Target, a glutaredoxin-like protein from Chloroflexota: MSSDQINMYGTTWCGDCARSKRLLERLGVPYDWHNIEQDEKARAYVIEVNHGNRSVPTIVFPDGSVLVEPSDAELEKMVRAAGLK

Starting antibody Fv, with heavy (HC) and light (LC) chains each numbered sequentially: VH: QVQLQESGPGLVKPSETLSLTCTVSGFSVSSYRLHWVRQAPGKGLEWLGVIKYNGGTNYNTPFTSRLTISVDTSKNQFSLKLSSVTAADTAVYYCARFDEGVFDHWGQGTLVTVSS VL: EIVLTQSPDFQSVTPKEKVTITCRASQSIDLFLHWYQQKPDQSPKLLIKHTSELVSGIPSRFSGSGSGTDFTLTINSLEAEDAATYYCQQNFAYPYTFGQGTKLEIK

Modelled complex:
């Protein structure tokens, strides 16, 4: 199933995840949130993409591009490159 | 069961490179974010930087040009190198494991003195 | 950089008293504020994670509260073993930072 929005995978204890959420919200960019502690399929996806690690946040763009544990600068750059802002 | 232990020279000359190793047991260095924190005598805790699962690093701003954190998975160790040291780099150096957003285990700390 | 400012820097206290230590962040860090205890010549020890979650094995006299920019560590009935320096720490954004510390001594 394709998605028109960014999909962010993470946990509620993850400060980096909260920061990336705030950036997208500040930019007015919608995203879907997936808590990997509560969603087994989301957790399996994160582990697969990160070669066995539960690296959070893992952020997936509509074109399939993936950012892992990005800085705000990296995330904003990718958002703009994808035409989402 | 989880243990971290810093090792390295306790005395380093100004302008040289400070080099420390953290040896860990009870977990794999490849499974956690691993940090270095220091504390100058009589002062507070100062975060130096982190090495993450994928080998990526983030360093505290004053150290970006002088600090290297690396991992040796075969020895289950990670290390710190701080170049061009001065007396201001005299401190107790701690390695720490980061899990679920917090520093849950710390080494005992090792004092490094920068002096001629 | 997110600056954490603790208050007070130092407090001399009597056993059984309630002690309150504050930590103020220079910008909102949501709930991503943690408290560590450091006794003389020892490494830091985690007390409270995510503002208010007491770590297993830590006495219930310790509690934490706050959100956003203002956070508090409370010791409801101080014991002699609580003489130590206390640090708040944030992991909301790199670089991670600590407060300057609050030293508690027993009268």
């Amino acid at each position: 199933m394709s998605s028109d929005q960014i999909n962010m995978y993470g946990t509620t204890w993850c400060g980096d995840c909260a920061r990336s959420k705030r950036l997208l919200e500040r930019l007015g960019v919608p995203y879907d949130w997936h808590n990997i502690e509560q969603d087994e399929k989301a957790r399996a996806y994160v582990i697969e993409v990160n070669h066995g690690n539960r690296s959070v946040p893992t952020i997936v763009f509509p074109d399939g591009s993936v950012l892992v544990e990005p800085s705000d600068a990296e995330l904003e750059k990718m958002v703009r490159a994808a035409g989402l802002k | 069961q989880v243990q971290l232990q810093e090792s390295g020279p306790g005395l380093v000359k100004p302008s040289e490179t400070l080099s420390l190793t953290c040896t860990v047991s009870g977990f794999s260095v490849s499974s956690y974010r691993l940090h270095w924190v220091r504390q100058a005598p009589g002062k507070g805790l100062e975060w130096l930087g982190v090495i993450k699962y994928n080998g990526g690093t983030n360093y505290n701003t004053p150290f970006t040009s002088r600090l290297t954190i690396s991992v040796d998975t075969s020895k289950n160790q990670f290390s710190l190198k701080l170049s061009s040291v001065t007396a201001a780099d005299t401190a107790v150096y701690y390695c720490a494991r980061f899990d679920e957003g917090v520093f849950d285990h710390w080494g005992q700390g090792t004092l490094v003195t920068v002096s001629s | 950089e997110i600056v954490l400012t603790q208050s007070p820097d130092f407090q001399s206290v009597t056993p059984k008293e309630k002690v309150t230590i504050t930590c103020r962040a220079s910008q909102s860090i949501d709930l991503f504020l943690h408290w560590y205890q450091q006794k003389p010549d020892q490494s830091p020890k985690l007390l409270i994670k995510h503002t208010s979650e007491l770590v297993s094995g830590i006495p219930s006299r310790f509690s934490g509260s706050g959100s956003g920019t203002d956070f508090t560590l409370t010791i409801n009935s101080l014991e002699a073993e609580d003489a130590a320096t206390y640090y708040c720490q944030q992991n909301f954004a790199y670089p991670y930072t600590f407060g300057q510390g609050t030293k508690l001594e027993i009268k």

All structures and effects were predicted by computation, with nothing measured in a laboratory.

## Mutant 1: LC Asp30Thr

LC Asp30Thr replaced a CDR-L1 aspartate that formed a salt bridge with Arg22, on a target helix. The mutation was predicted to render the binder less potent at binding the target, so the starting design remained the incumbent. The complex could not be modelled reliably, but loss of the charge pair was the likely cause.

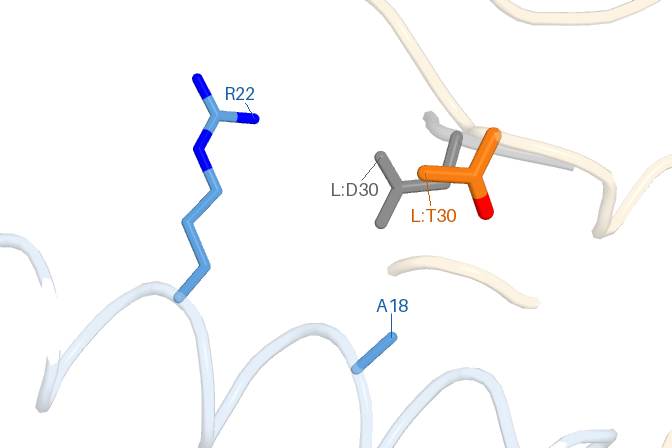
LC Asp30Thr near target Ala18 and Arg22, with the old side chain gray, the new one orange and target residues blue. Here and below, any dashes link polar atoms that lie close in one sampled model; the text goes by what most predictions agree on, which may be fewer bonds.

## Mutant 2: LC Asp30Glu

LC Asp30Glu lengthened the same partner of target Arg22 by one methylene. Predicted affinity went up, and the mutant became the incumbent. Glutamate kept the salt bridge and also lay against Arg22, suggesting that a longer reach suited this charge pair.

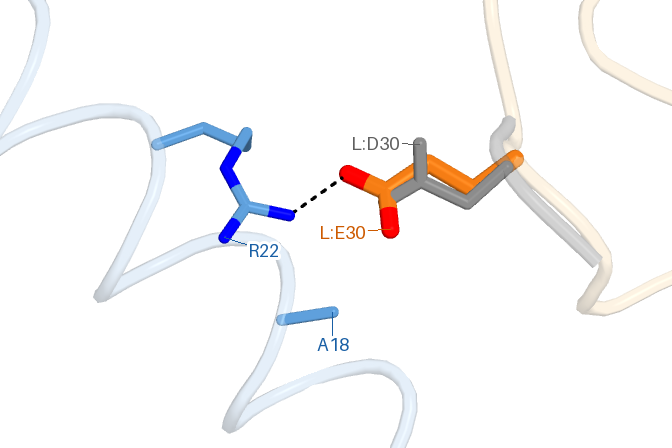
LC Asp30Glu near target Ala18 and Arg22.

## Mutant 3: LC Tyr96Thr

LC Tyr96Thr shortened a CDR-L3 side chain that hydrogen-bonded to target Asp16. The mutant was predicted to be a far worse binder than the incumbent. No dependable structure emerged, although threonine's hydroxyl probably could not reach as far as tyrosine's.

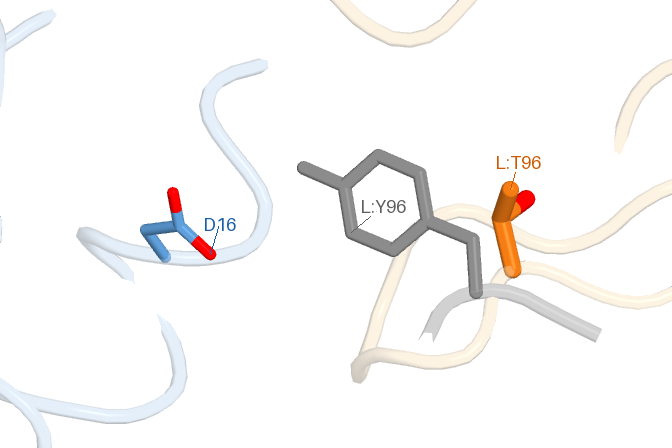
LC Tyr96Thr near target Asp16.

## Mutant 4: HC Arg33Gln

HC Arg33Gln replaced a CDR-H1 arginine that formed salt bridges with target Asp16 and Glu69 and a hydrogen bond to the target's Val56 backbone. The binder's modelled hold on the target was much weaker. Its placement was uncertain, but a neutral amide presumably could not substitute for a positive charge between two carboxylates.

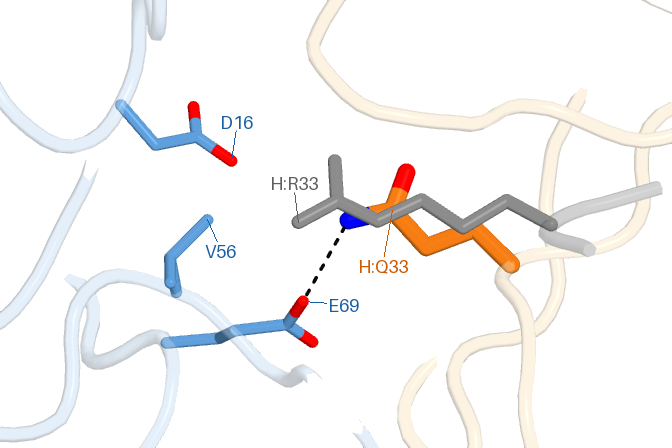
HC Arg33Gln with target Asp16, Val56 and Glu69.

## Mutant 5: LC Phe32Val

LC Phe32Val exchanged a CDR-L1 ring that rested on target Trp13, Cys14, Gly15 and Ala18 for a small, branched side chain. In the prediction, this rendered the binder far less potent. The new contacts could not be assigned; valine was probably too small to cover this patch.

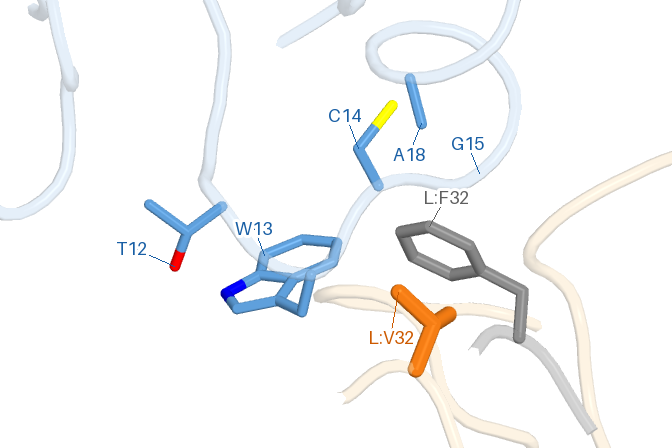
LC Phe32Val with target Thr12, Trp13, Cys14, Gly15 and Ala18.

## Mutant 6: HC Arg33Tyr, HC Gly101Glu, LC Asn91Arg

HC Arg33Tyr replaced the arginine bridging target Asp16 and Glu69. HC Gly101Glu changed a CDR-H3 glycine that grazed target Trp13, and LC Asn91Arg a CDR-L3 asparagine that brushed target Gly15 and Asp16. Predicted affinity fell sharply, leaving no trustworthy model of the complex. Losing the arginine may have been enough, though crowding at the other two positions could have contributed.

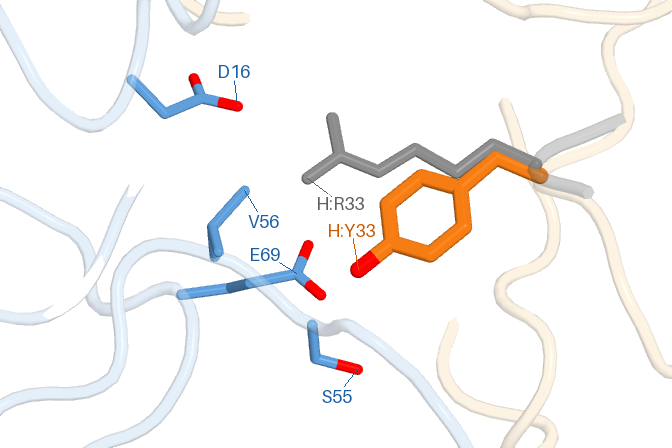
HC Arg33Tyr, laid onto the earlier design's pose, with target Asp16, Ser55, Val56 and Glu69.

## Mutant 7: HC Tyr53His

HC Tyr53His altered a CDR-H2 ring that leaned on Asn53 in a target loop. The mutant was computed to be a better binder than the incumbent and replaced it. Histidine touched both target Asn53 and Ser55 and hydrogen-bonded to the latter, so a compact polar ring appeared to suit this polar loop.

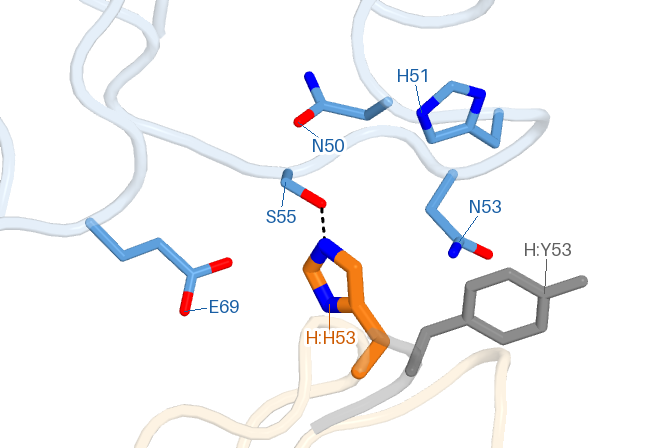
HC Tyr53His with target Asn50, His51, Asn53, Ser55 and Glu69.

## Mutant 8: LC Phe92Tyr

LC Phe92Tyr added a hydroxyl to a CDR-L3 residue that lay against target Ala18 and Arg19 and hydrogen-bonded to Arg19 through its own backbone. The predicted hold on the target was far weaker. No reliable arrangement was found to explain this, but the site may have lacked room or a polar partner for the hydroxyl.

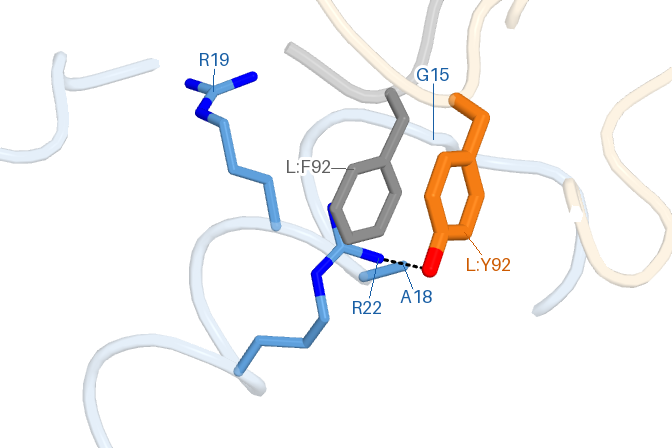
LC Phe92Tyr with target Gly15, Ala18, Arg19 and Arg22.

## Mutant 9: LC Leu31Lys, LC Phe32Tyr

In CDR-L1, LC Leu31Lys changed a residue with no consistent target contact, and LC Phe32Tyr added a hydroxyl to the ring covering target Trp13, Cys14, Gly15 and Ala18. The pair was predicted to make the binder more potent and was carried forward. Both new residues hydrogen-bonded to the backbone of target Thr12, while the ring kept its contacts. These bonds plausibly explained the gain, but neither mutation was tested alone.

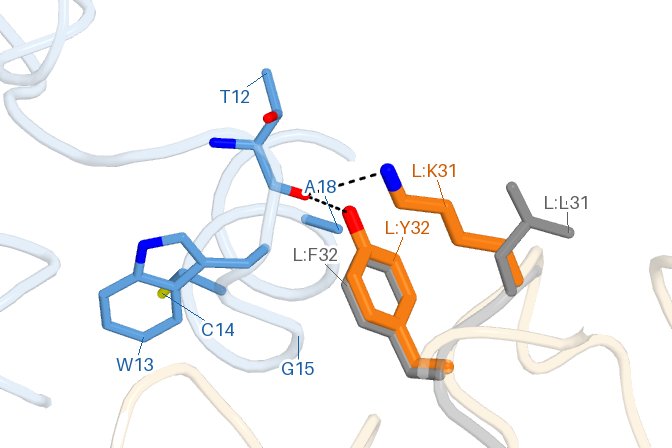
LC Phe32Tyr and Leu31Lys with target Thr12, Trp13, Cys14, Gly15 and Ala18.

## Mutant 10: HC Ser30Asn, HC Arg33Ile, HC Glu100Val

HC Ser30Asn changed a CDR-H1 serine whose backbone hydrogen-bonded to target Asn53. HC Arg33Ile replaced the partner of target Asp16 and Glu69, and HC Glu100Val a CDR-H3 residue resting on target Trp13. Computed affinity dropped steeply, and the binding geometry was unresolved. Placing a hydrophobic residue between the target's acids was a likely cause, although the three effects could not be separated.

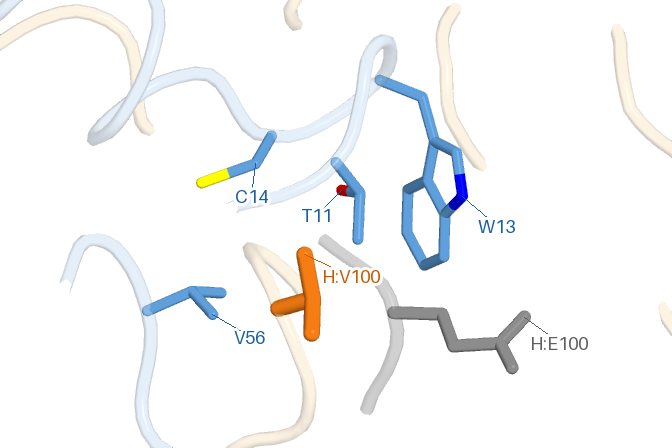
HC Glu100Val with target Thr11, Trp13, Cys14 and Val56.

## Mutant 11: HC Arg33His

HC Arg33His put an imidazole where arginine engaged target Asp16, Glu69 and Val56. The mutant was expected to bind far worse than the incumbent. Its contacts were uncertain, but histidine, being shorter and mostly uncharged at neutral pH, was unlikely to bridge both acids.

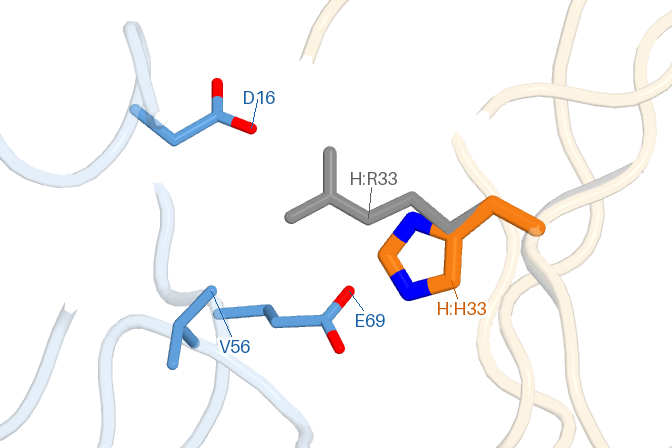
HC Arg33His, laid onto the earlier design's pose, with target Asp16, Val56 and Glu69.

## Mutant 12: HC Arg33Thr

HC Arg33Thr substituted a small polar residue for the same arginine between target Asp16 and Glu69. The modelled hold was again much weaker, with no well-defined complex. Every replacement tried here had fared similarly, suggesting a need for arginine's combination of charge and length.

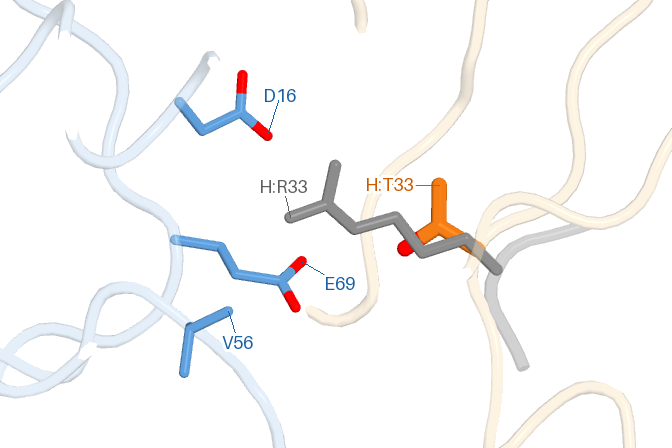
HC Arg33Thr with target Asp16, Val56 and Glu69.

## Mutant 13: LC Asn91Asp

LC Asn91Asp turned the amide skirting target Gly15 and Asp16 into a carboxylate. The mutation was predicted to render the binder less potent. Contact stayed marginal and did not explain the decline, though repulsion from target Asp16 was a possibility.

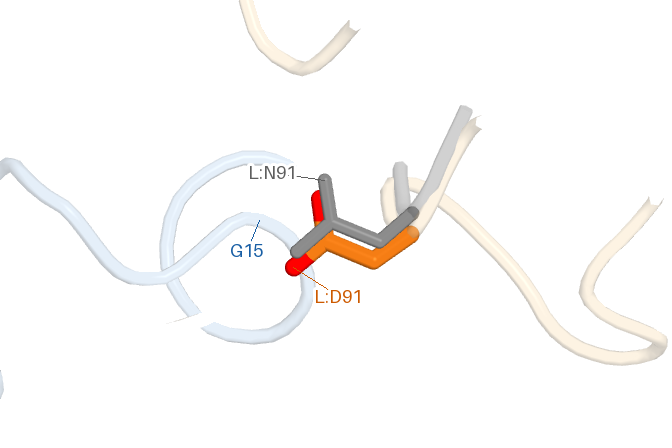
LC Asn91Asp near target Gly15.

## Mutant 14: HC Phe103Leu, LC Ile29Val, LC Asn91Met

HC Phe103Leu in CDR-H3 and LC Ile29Val in CDR-L1 trimmed residues that made no regular contact with the target. LC Asn91Met changed the residue bordering target Gly15 and Asp16. Predicted affinity rose, and all three mutations entered the incumbent.

None of the mutated residues gained contacts, but HC Phe98 now met target Trp13 and LC Tyr94 met target Arg19. The benefit may therefore have come from repacking of the binder's loops, and could not be assigned to any one mutation.

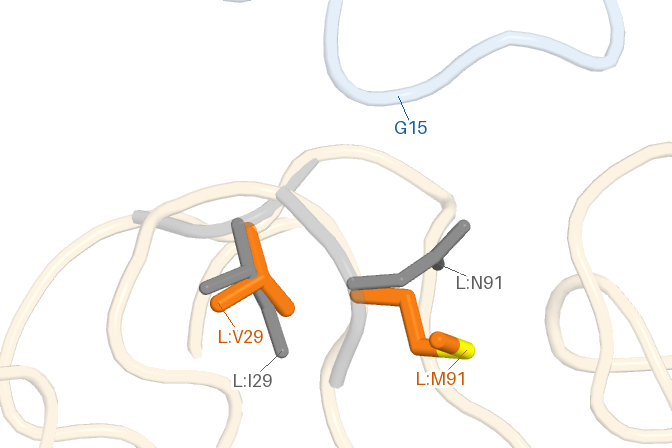
LC Asn91Met and Ile29Val, shown with target Gly15.

## Mutant 15: LC Lys31Thr, LC His50Leu

LC Lys31Thr replaced the lysine bonded to the target's Thr12 backbone. LC His50Leu replaced a CDR-L2 histidine that lay against target Trp13 and hydrogen-bonded to its backbone. The mutant was predicted to bind about as well as the incumbent and was not adopted. Both hydrogen bonds disappeared while leucine stayed against Trp13, suggesting that the bonds added little or that hydrophobic contact offset their loss.

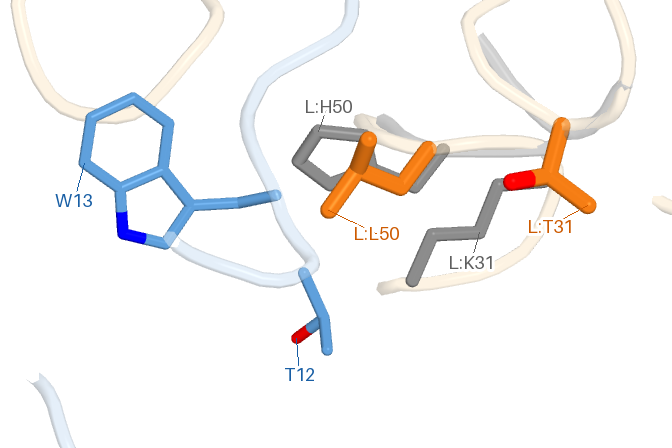
LC His50Leu and Lys31Thr with target Thr12 and Trp13.

## Mutant 16: LC Met91Asn, LC Tyr96Phe

LC Met91Asn restored the original residue at the fringe of target Gly15 and Asp16, and LC Tyr96Phe removed the hydroxyl bonded to Asp16. The computed hold on the target was weaker. Phenylalanine made no lasting target contact, and HC Phe98 lost its contact with target Trp13. Either the missing hydrogen bond or the looser packing could have been responsible.

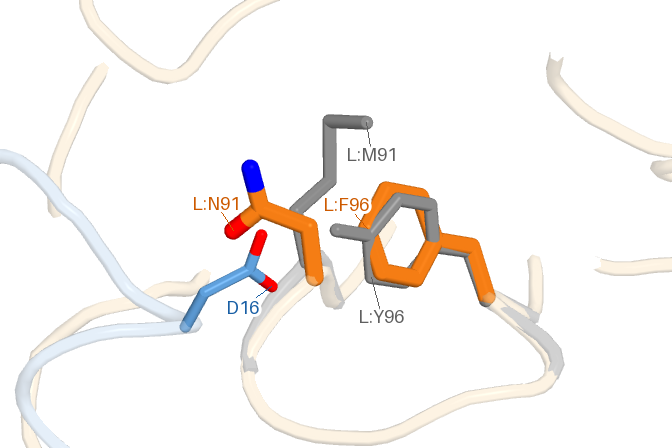
LC Met91Asn and Tyr96Phe near target Asp16.

## Mutant 17: LC Ala93Asp

LC Ala93Asp introduced an acid at a CDR-L3 position that lightly touched target Arg19. It left predicted binding potency about the same, and the incumbent was retained. Aspartate lay against Arg19 and formed a salt bridge with it, but also approached target Asp72, whose like charge may have cancelled the benefit.

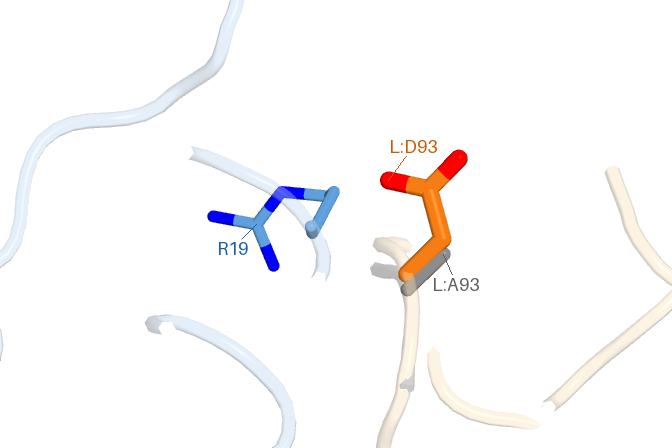
LC Ala93Asp near target Arg19.

## Best design overall

Mutant 14 was the best design and was predicted to bind far better than the starting Fv. It carried HC Tyr53His and Phe103Leu, together with LC Ile29Val, Asp30Glu, Leu31Lys, Phe32Tyr and Asn91Met. In its confidently modelled interface, HC Lys52 and HC His53 also hydrogen-bonded to target Glu69, the lysine to its backbone.

Final sequence: VH: QVQLQESGPGLVKPSETLSLTCTVSGFSVSSYRLHWVRQAPGKGLEWLGVIKHNGGTNYNTPFTSRLTISVDTSKNQFSLKLSSVTAADTAVYYCARFDEGVLDHWGQGTLVTVSS VL: EIVLTQSPDFQSVTPKEKVTITCRASQSVEKYLHWYQQKPDQSPKLLIKHTSELVSGIPSRFSGSGSGTDFTLTINSLEAEDAATYYCQQMFAYPYTFGQGTKLEIK

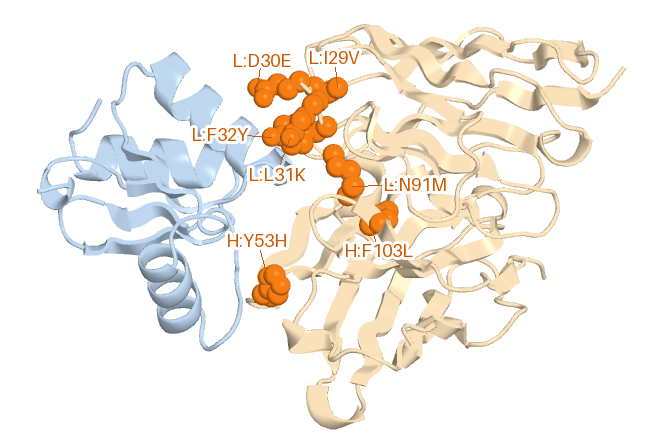
The whole final complex, with the target pale blue, the binder pale orange and side chains that differ from the start as orange spheres.

## What the predictions favored

The predictions favored arginine at HC 33, bridging target Asp16 and Glu69, and tyrosine at LC 96, also bonded to Asp16. They favored an aromatic ring at LC 32 over the target's Trp13 patch, and phenylalanine at LC 92 against target Ala18 and Arg19.

Individual gains came from glutamate at LC 30, reaching target Arg22, and histidine at HC 53, bonded to target Ser55. Other gains came only in groups: LC Lys31 with LC Tyr32 along the target's Thr12 backbone, and LC Met91 with smaller hydrophobic residues at LC 29 and HC 103.

The predictions argued against replacing HC Arg33, shrinking LC 32 or LC 96, adding a hydroxyl at LC 92, removing the charge at LC 30, or placing aspartate at LC 91. An extra salt bridge from LC 93, close to a like charge on the target, brought no clear predicted gain.